# Shaping a minibinder against a PqqD family protein

Our target was a PqqD family protein from Lachnospiraceae. Its site offered an exposed strand edge, with helices on one side and a largely nonpolar sheet surface on the other.

Target sequence: MRLKKEFMIREVAGQDVIVATGKEAMKYNGLLTVSPVGRFLLENYQNTQGIAELIQMVLDEFEVDRETAEKDTVGFTNTMLEHGFIEMDDPEKGW

We began with this 72-residue minibinder: SNSTTVRRRVRLSDGRLVRVEVIRPDLGAAPGDIVQVLEEEEGEGEESEEERRERLLRDLVRVARRIRRELQ

A model of the two together, with the target as the first chain:
Amino acid sequence: MRLKKEFMIREVAGQDVIVATGKEAMKYNGLLTVSPVGRFLLENYQNTQGIAELIQMVLDEFEVDRETAEKDTVGFTNTMLEHGFIEMDDPEKGW
Amino acid sequence: SNSTTVRRRVRLSDGRLVRVEVIRPDLGAAPGDIVQVLEEEEGEGEESEEERRERLLRDLVRVARRIRRELQ
Repeated sequence: MRLKKEFMIREVAGQDVIVATGKEAMKYNGLLTVSPVGRFLLENYQNTQGIAELIQMVLDEFEVDRETAEKDTVGFTNTMLEHGFIEMDDPEKGW
Repeated sequence: SNSTTVRRRVRLSDGRLVRVEVIRPDLGAAPGDIVQVLEEEEGEGEESEEERRERLLRDLVRVARRIRRELQ
């Protein structure tokens, strides 16, 4: 699981965002605002081998219960896939 | 997914009126808004594309914050 090459995380006006990079920036006029949890997930998709490991990292980093960490991690990941911000490294493993 | 979509016409800092779409997924403690420009008029002559884009991104962050407050 990784942020697509067409995007990057940066800070704009005090807000963490995903924006298009390079020549795609000339075509895409939009952004995604991300929370501290959302930024943490994006920074750690490449440091994990599955959703269960990433959920545990959220539990270790933030003061949230397991149910919330599971819902937010799965929900955020599905939203990022649906809108085309992230992609699987290995679709057969689902990660 | 349970998301809220809002479409607004907003005035940017340079005076342009643009149509934006704000999608707010239901993410609990990890909230975020997808903000996209749906229609945009061709820009000004002297400003570079990079400068115009940087200002647009700042304007879109402001729009997202305003709409988030309105939905609370």

The binder paired its third strand with that edge, laid the preceding loop against the target's helices, and rested its own helix on the sheet. Every structure and outcome here was computed, not measured. Residues belong to the binder unless identified as the target's.

## 1. Position 61

Our first candidate, V to A at position 61, was computed to be unfavorable. From the helix, valine had touched target V12, A13 and Q15. Alanine packed only against the first, and new hydrogen bonds to target Q15 apparently could not compensate.

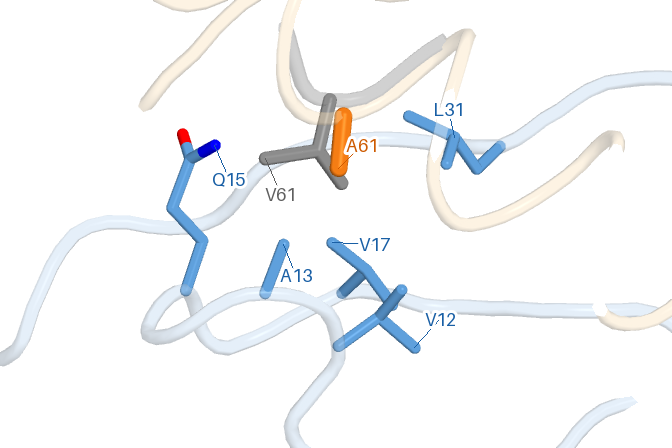
V to A at position 61, with the old side chain gray, the new one orange, and target V12, A13 and Q15 blue. Dashes in these pictures mark polar contacts in a single prediction; a bond that most other predictions lack is treated as absent in the text.

## 2. Positions 29, 31, 39 and 53

Together, A to I at position 29, P to D at 31, E to G at 39 and R to Y at 53 were expected to enhance affinity, and became the baseline. In the loop, I29 added packing against target V37, V64, T68 and D72, a plausible but unisolated source of the gain. D31 kept its backbone bond to target S35, G39 made no lasting contact, and Y53 leaned on target A25 without arginine's hydrogen bonds.

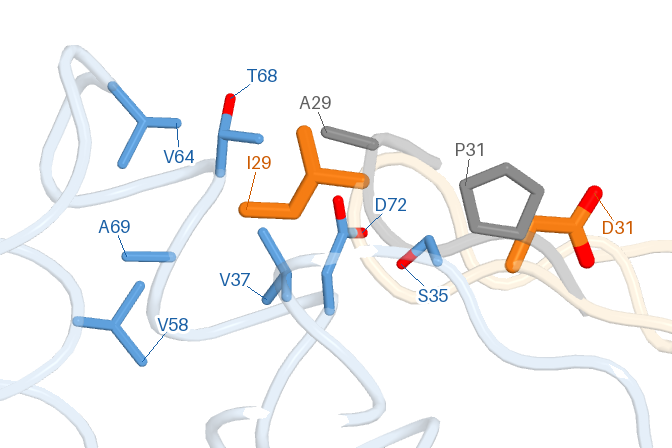
A to I at position 29 and P to D at 31, with target S35, V37, V64 and D72.

## 3. Position 29

I to F at position 29 was expected to reduce affinity sharply. Phenylalanine still reached target T68 but lost target V37 and V64, along with the bond to target S35. The ring was probably too bulky for this hollow.

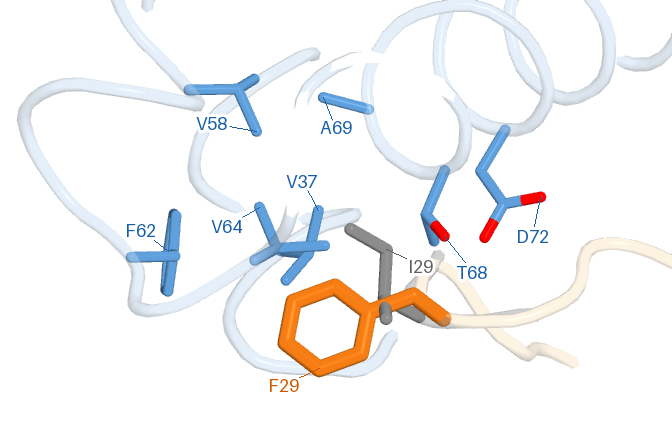
I to F at position 29, beside target V37, V64 and T68.

## 4. Positions 31, 37, 57 and 60

Combining D to N at position 31, V to A at 37, L to K at 57 and L to E at 60 was computed to be strongly unfavorable. No reliable pose emerged. The leucines had covered target V19, G30 and L31, so burying charge there may have been costly.

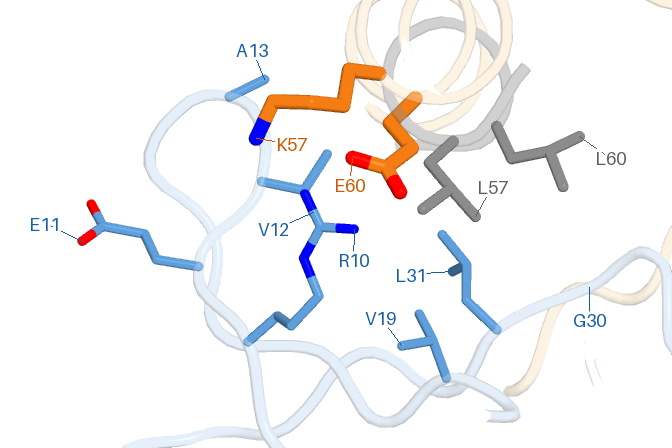
L to K at position 57 and L to E at 60, overlaid on the earlier pose near target V19, G30 and L31.

## 5. Position 34

In the pairing strand, I to W at position 34 was computed to be unfavorable. Tryptophan kept target F85 but exchanged target H83 for L32. The loop also lost contacts, suggesting that the larger ring disturbed its seating.

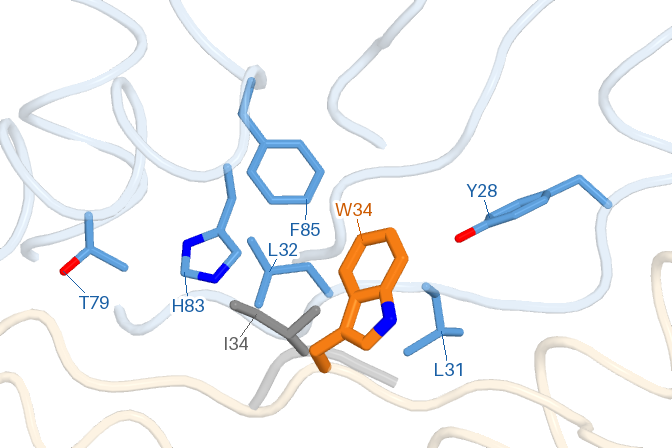
I to W at position 34, among target L32, H83 and F85.

## 6. Position 40

E to V at position 40 was expected to enhance affinity, and joined the baseline. Neither residue steadily touched the target, although Y53 gained a hydrogen bond to the backbone of target A20. Valine's preference for strands may have helped indirectly.

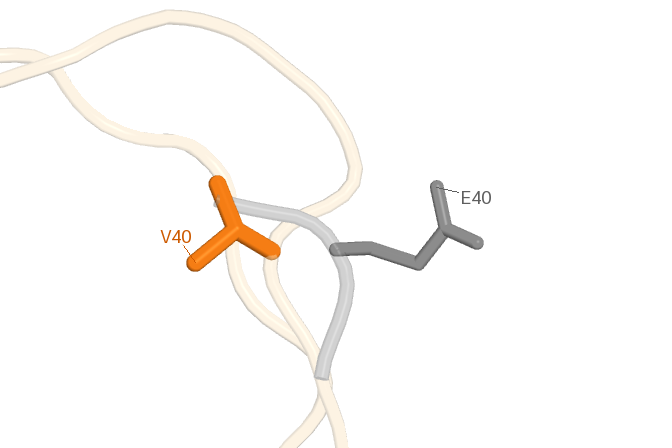
E to V at position 40, with no target residue close enough to draw.

## 7. Positions 33, 35, 37 and 65

Next came D to Q at position 33, V to L at 35, V to A at 37 and R to Y at 65, a set expected to reduce affinity. Strand pairing survived. However, A37 lost valine's packing against target N29, and Y65 lost arginine's bond to the backbone of target A13. Either loss could have mattered.

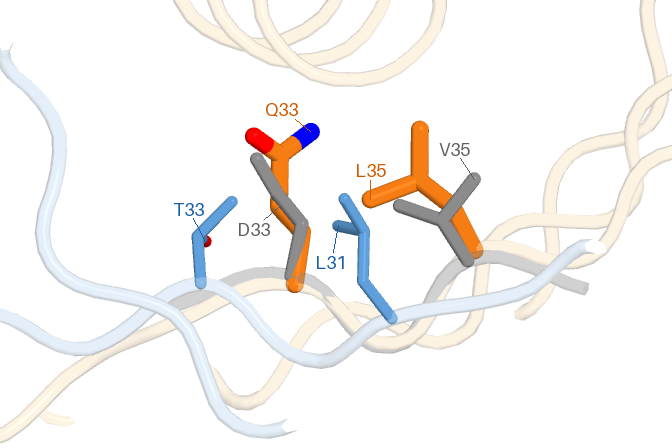
V to L at position 35 and D to Q at 33, beside target L31 and T33.

## 8. Position 57

L to R at position 57 was computed to be roughly neutral, so leucine stayed. Arginine preserved the packing against target V12, V19 and L31 and bonded to the backbone of target A20. Repulsion from nearby target R10 may have offset any benefit.

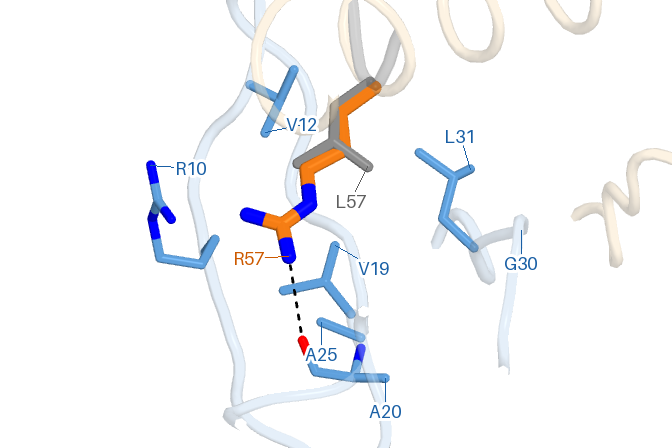
L to R at position 57, near target R10, V19, A20 and L31.

## 9. Positions 29, 32, 35 and 49

A candidate carrying I to L at position 29, G to Y at 32, V to D at 35 and E to L at 49 was expected to reduce affinity greatly. It could not be placed with confidence. One suspect was aspartate, a charged and poor strand former, replacing a valine that had paired with and rested against target L31.

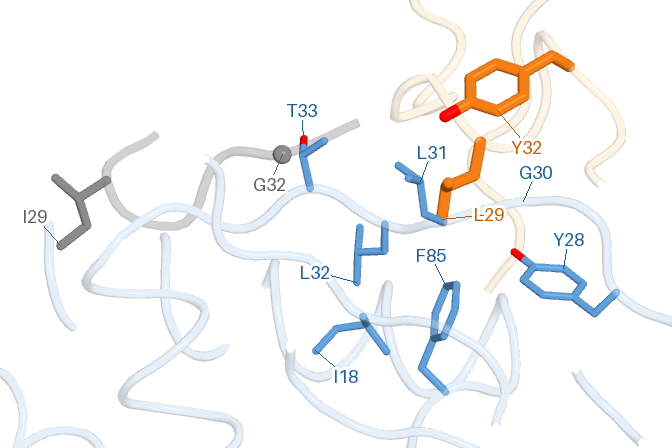
I to L at position 29 and G to Y at 32, overlaid on the earlier pose with target L31, L32 and T33.

## 10. Positions 33 and 49

D to G at position 33 with E to F at 49 was computed to be highly unfavorable. The contacts did not explain this: G33 kept the bonds to target T33, and F49 gained contact with target M26. Perhaps glycine made the strand too flexible.

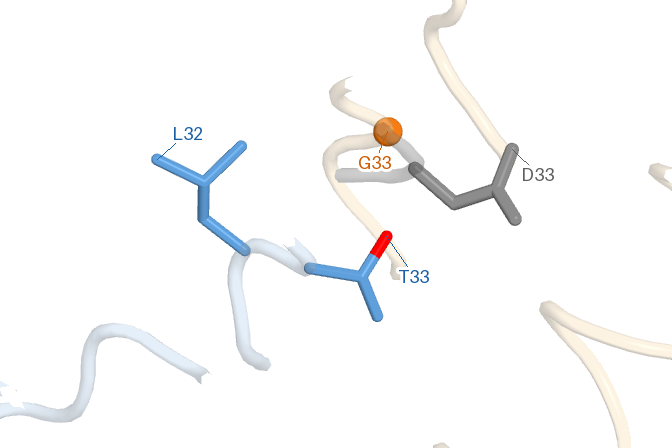
D to G at position 33, beside target L32 and T33.

## 11. Positions 25, 30, 35 and 56

P to A at position 25, A to R at 30, V to L at 35 and L to K at 56 were together expected to reduce affinity steeply. A25 let go of target T79, R30 moved from target F76 to S35, and their neighbors lost contacts, suggesting a displaced loop. L35 behaved as valine had, while K56 traded packing against target N29 for a bond to target K27.

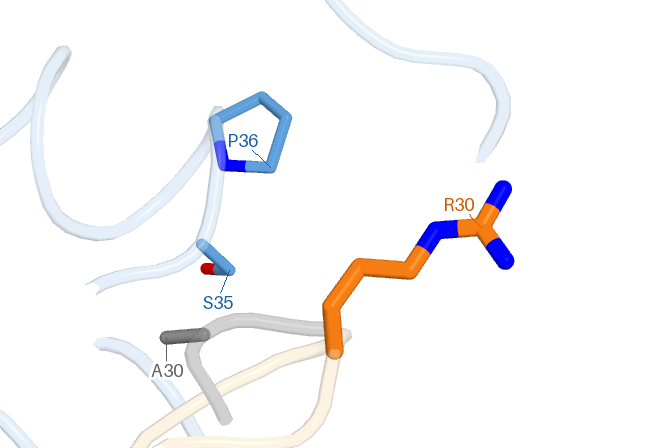
A to R at position 30, with the old binder overlaid on the new pose near target S35 and P36.

## 12. Positions 9 and 63

R to E at position 9 with V to I at 63 was computed to be favorable, and both entered the baseline. Neither position, in the first strand and helix respectively, held a target contact before or after. V61 gained target A13 while other helix contacts disappeared, leaving the cause unclear.

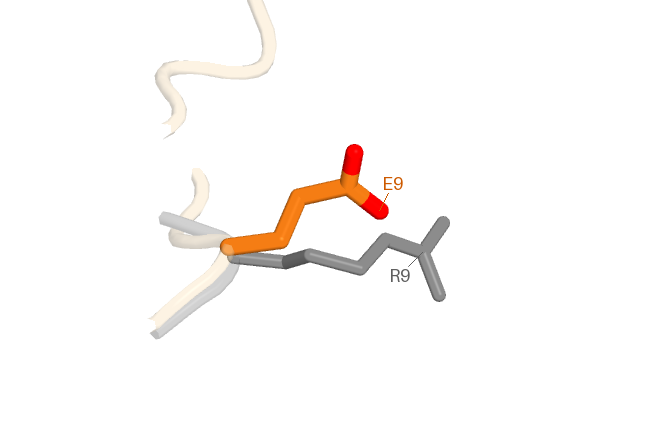
R to E at position 9, with no target residue within drawing range.

## 13. Positions 9 and 27

Pairing E to R at position 9 with L to N at 27 was expected to reduce affinity. N27 stayed against target G75 and F76, replacing leucine's packing on target T79 with a hydrogen bond. R9 remained out of contact, and either mutation could have been responsible.

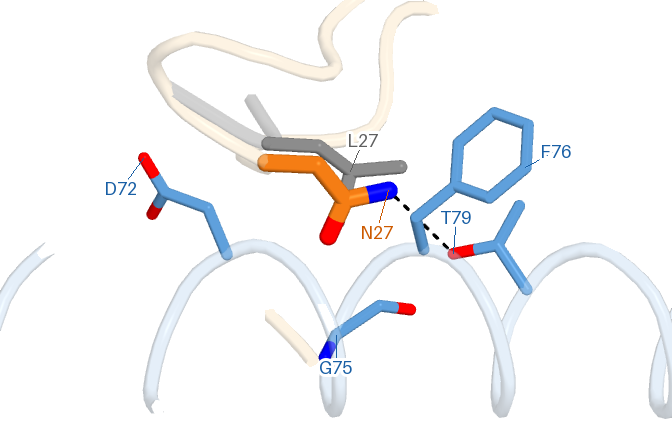
L to N at position 27, near target G75, F76 and T79.

## 14. Positions 27 and 29

With L to N at position 27 and I to A at 29, predicted affinity hardly moved, and the baseline stood. A29 lost most of isoleucine's packing, while N27 bonded to target T79 and the backbone of target G75. Those bonds may have compensated, so I29 appeared dispensable in this setting.

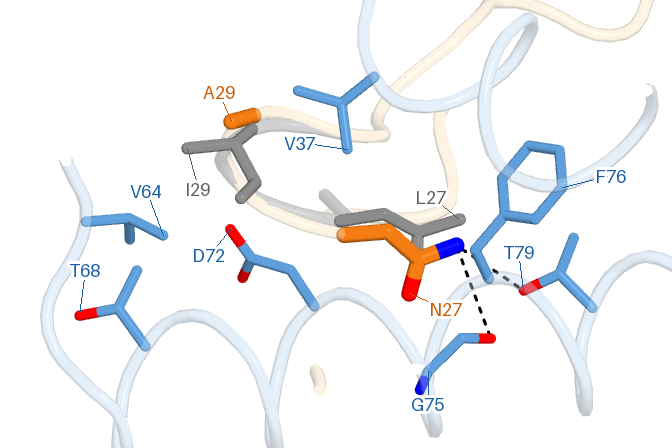
I to A at position 29 and L to N at 27, with target V37, G75 and T79.

## 15. Positions 21, 29, 39 and 53

The combination of E to Q at position 21, I to P at 29, G to E at 39 and Y to L at 53 was computed to be very unfavorable. Positions 21 and 39 stayed off the interface, and L53 lost target A25. Proline, which lacks a backbone NH, may have distorted the loop: the bonds from positions 29 and 31 to target S35 vanished, as did packing against target V37 and V64.

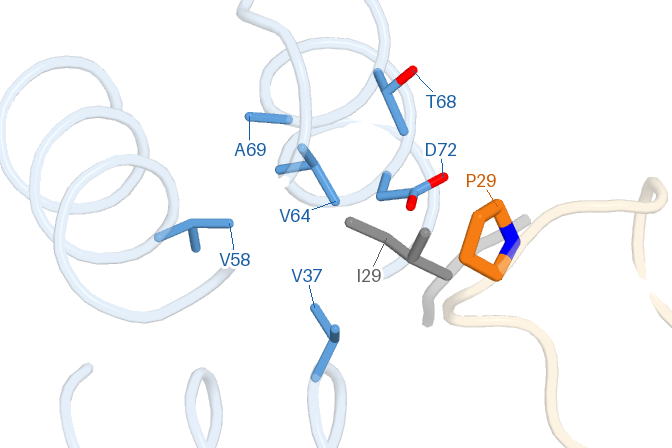
I to P at position 29, near target V37, V64, T68 and D72.

## 16. Positions 29, 33, 56 and 58

Reduced affinity was expected from I to Q at position 29, D to Y at 33, L to N at 56 and R to Y at 58 taken together. Q29 no longer packed against target T68 and D72, and D31 lost its bond to target S35. Y33 and Y58 preserved existing contacts and N56 gained target Y28, making the loop a plausible weak point.

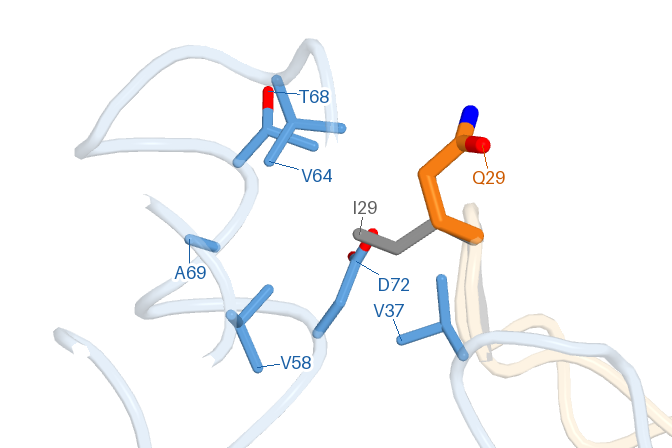
I to Q at position 29, beside target V37, V64, T68 and D72.

## 17. Positions 29 and 61

I to T at position 29 plus V to S at 61 was computed to be strongly unfavorable. T29 gained a hydrogen bond to target D72, and S61 bonded to target V12 and Q15, but both gave up packing. Hydroxyl groups seemed poor substitutes for nonpolar bulk, though their separate costs were unknown.

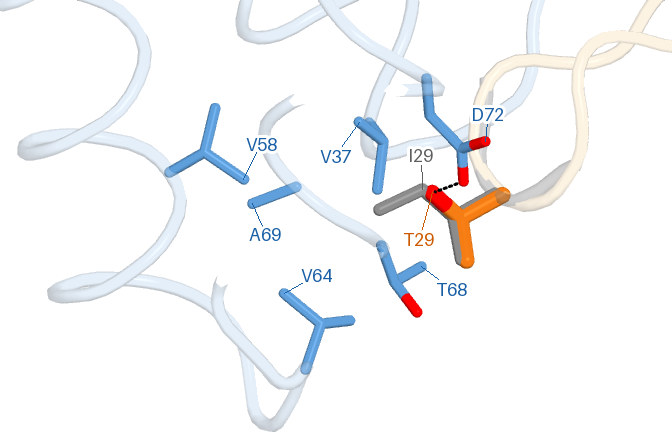
I to T at position 29, with target V37, V64 and D72.

## 18. Positions 33 and 53

D to H at position 33 with Y to R at 53 was expected to leave affinity about the same, and neither was kept. H33 maintained the backbone bonds to target T33. R53 exchanged contact with target M26 for bonds to the backbone of target A20 and A25, possibly an even trade.

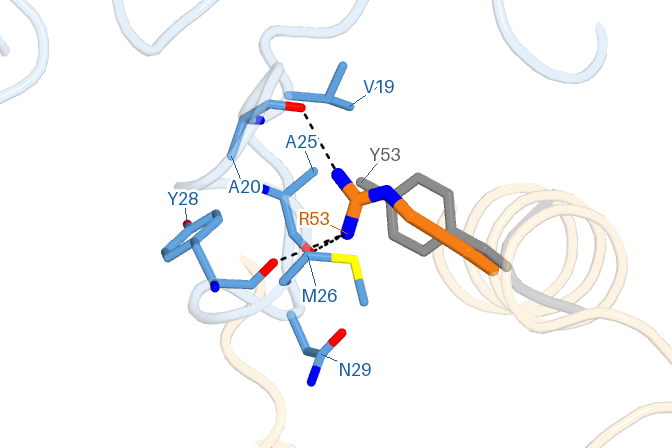
Y to R at position 53, near target A20, A25 and M26.

## What this target wanted

The best design combined candidates 2, 6 and 12, and was computed to be far more favorable than the start.

Final sequence: SNSTTVRREVRLSDGRLVRVEVIRPDLGIADGDIVQVLGVEEGEGEESEEERYERLLRDLVRIARRIRRELQ

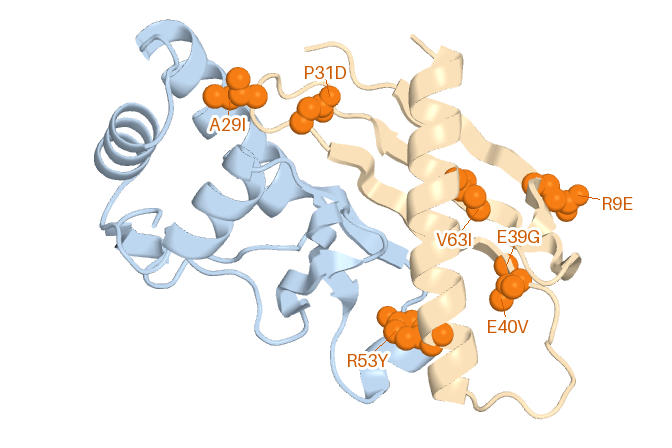
The final complex, with the target pale blue, the binder pale orange and the mutated side chains as orange spheres.

The predictions favored an intact backbone pairing from positions 31, 33, 35 and 37 to target S35, T33, L31 and N29, with branched, nonpolar side chains at 34, 35 and 37. In the loop, they favored P25, L27 and a small A30 against target G75, F76 and T79, with I29 reaching target V37 and V64, although N27 with A29 did about as well.

Along the helix, the preferred design had valine at 61, aliphatic packing at 57 and 60, and E54 in a salt bridge with target R10. Tyrosine or arginine appeared to serve at 53. Away from the interface, the predictions also favored V40, and E9 together with I63.

They argued against large rings at 29 and 34 and against shrinking V61. Less certainly, because the mutations came in groups, they disfavored proline at 29, arginine at 30, glycine at 33, and acidic residues facing target L31.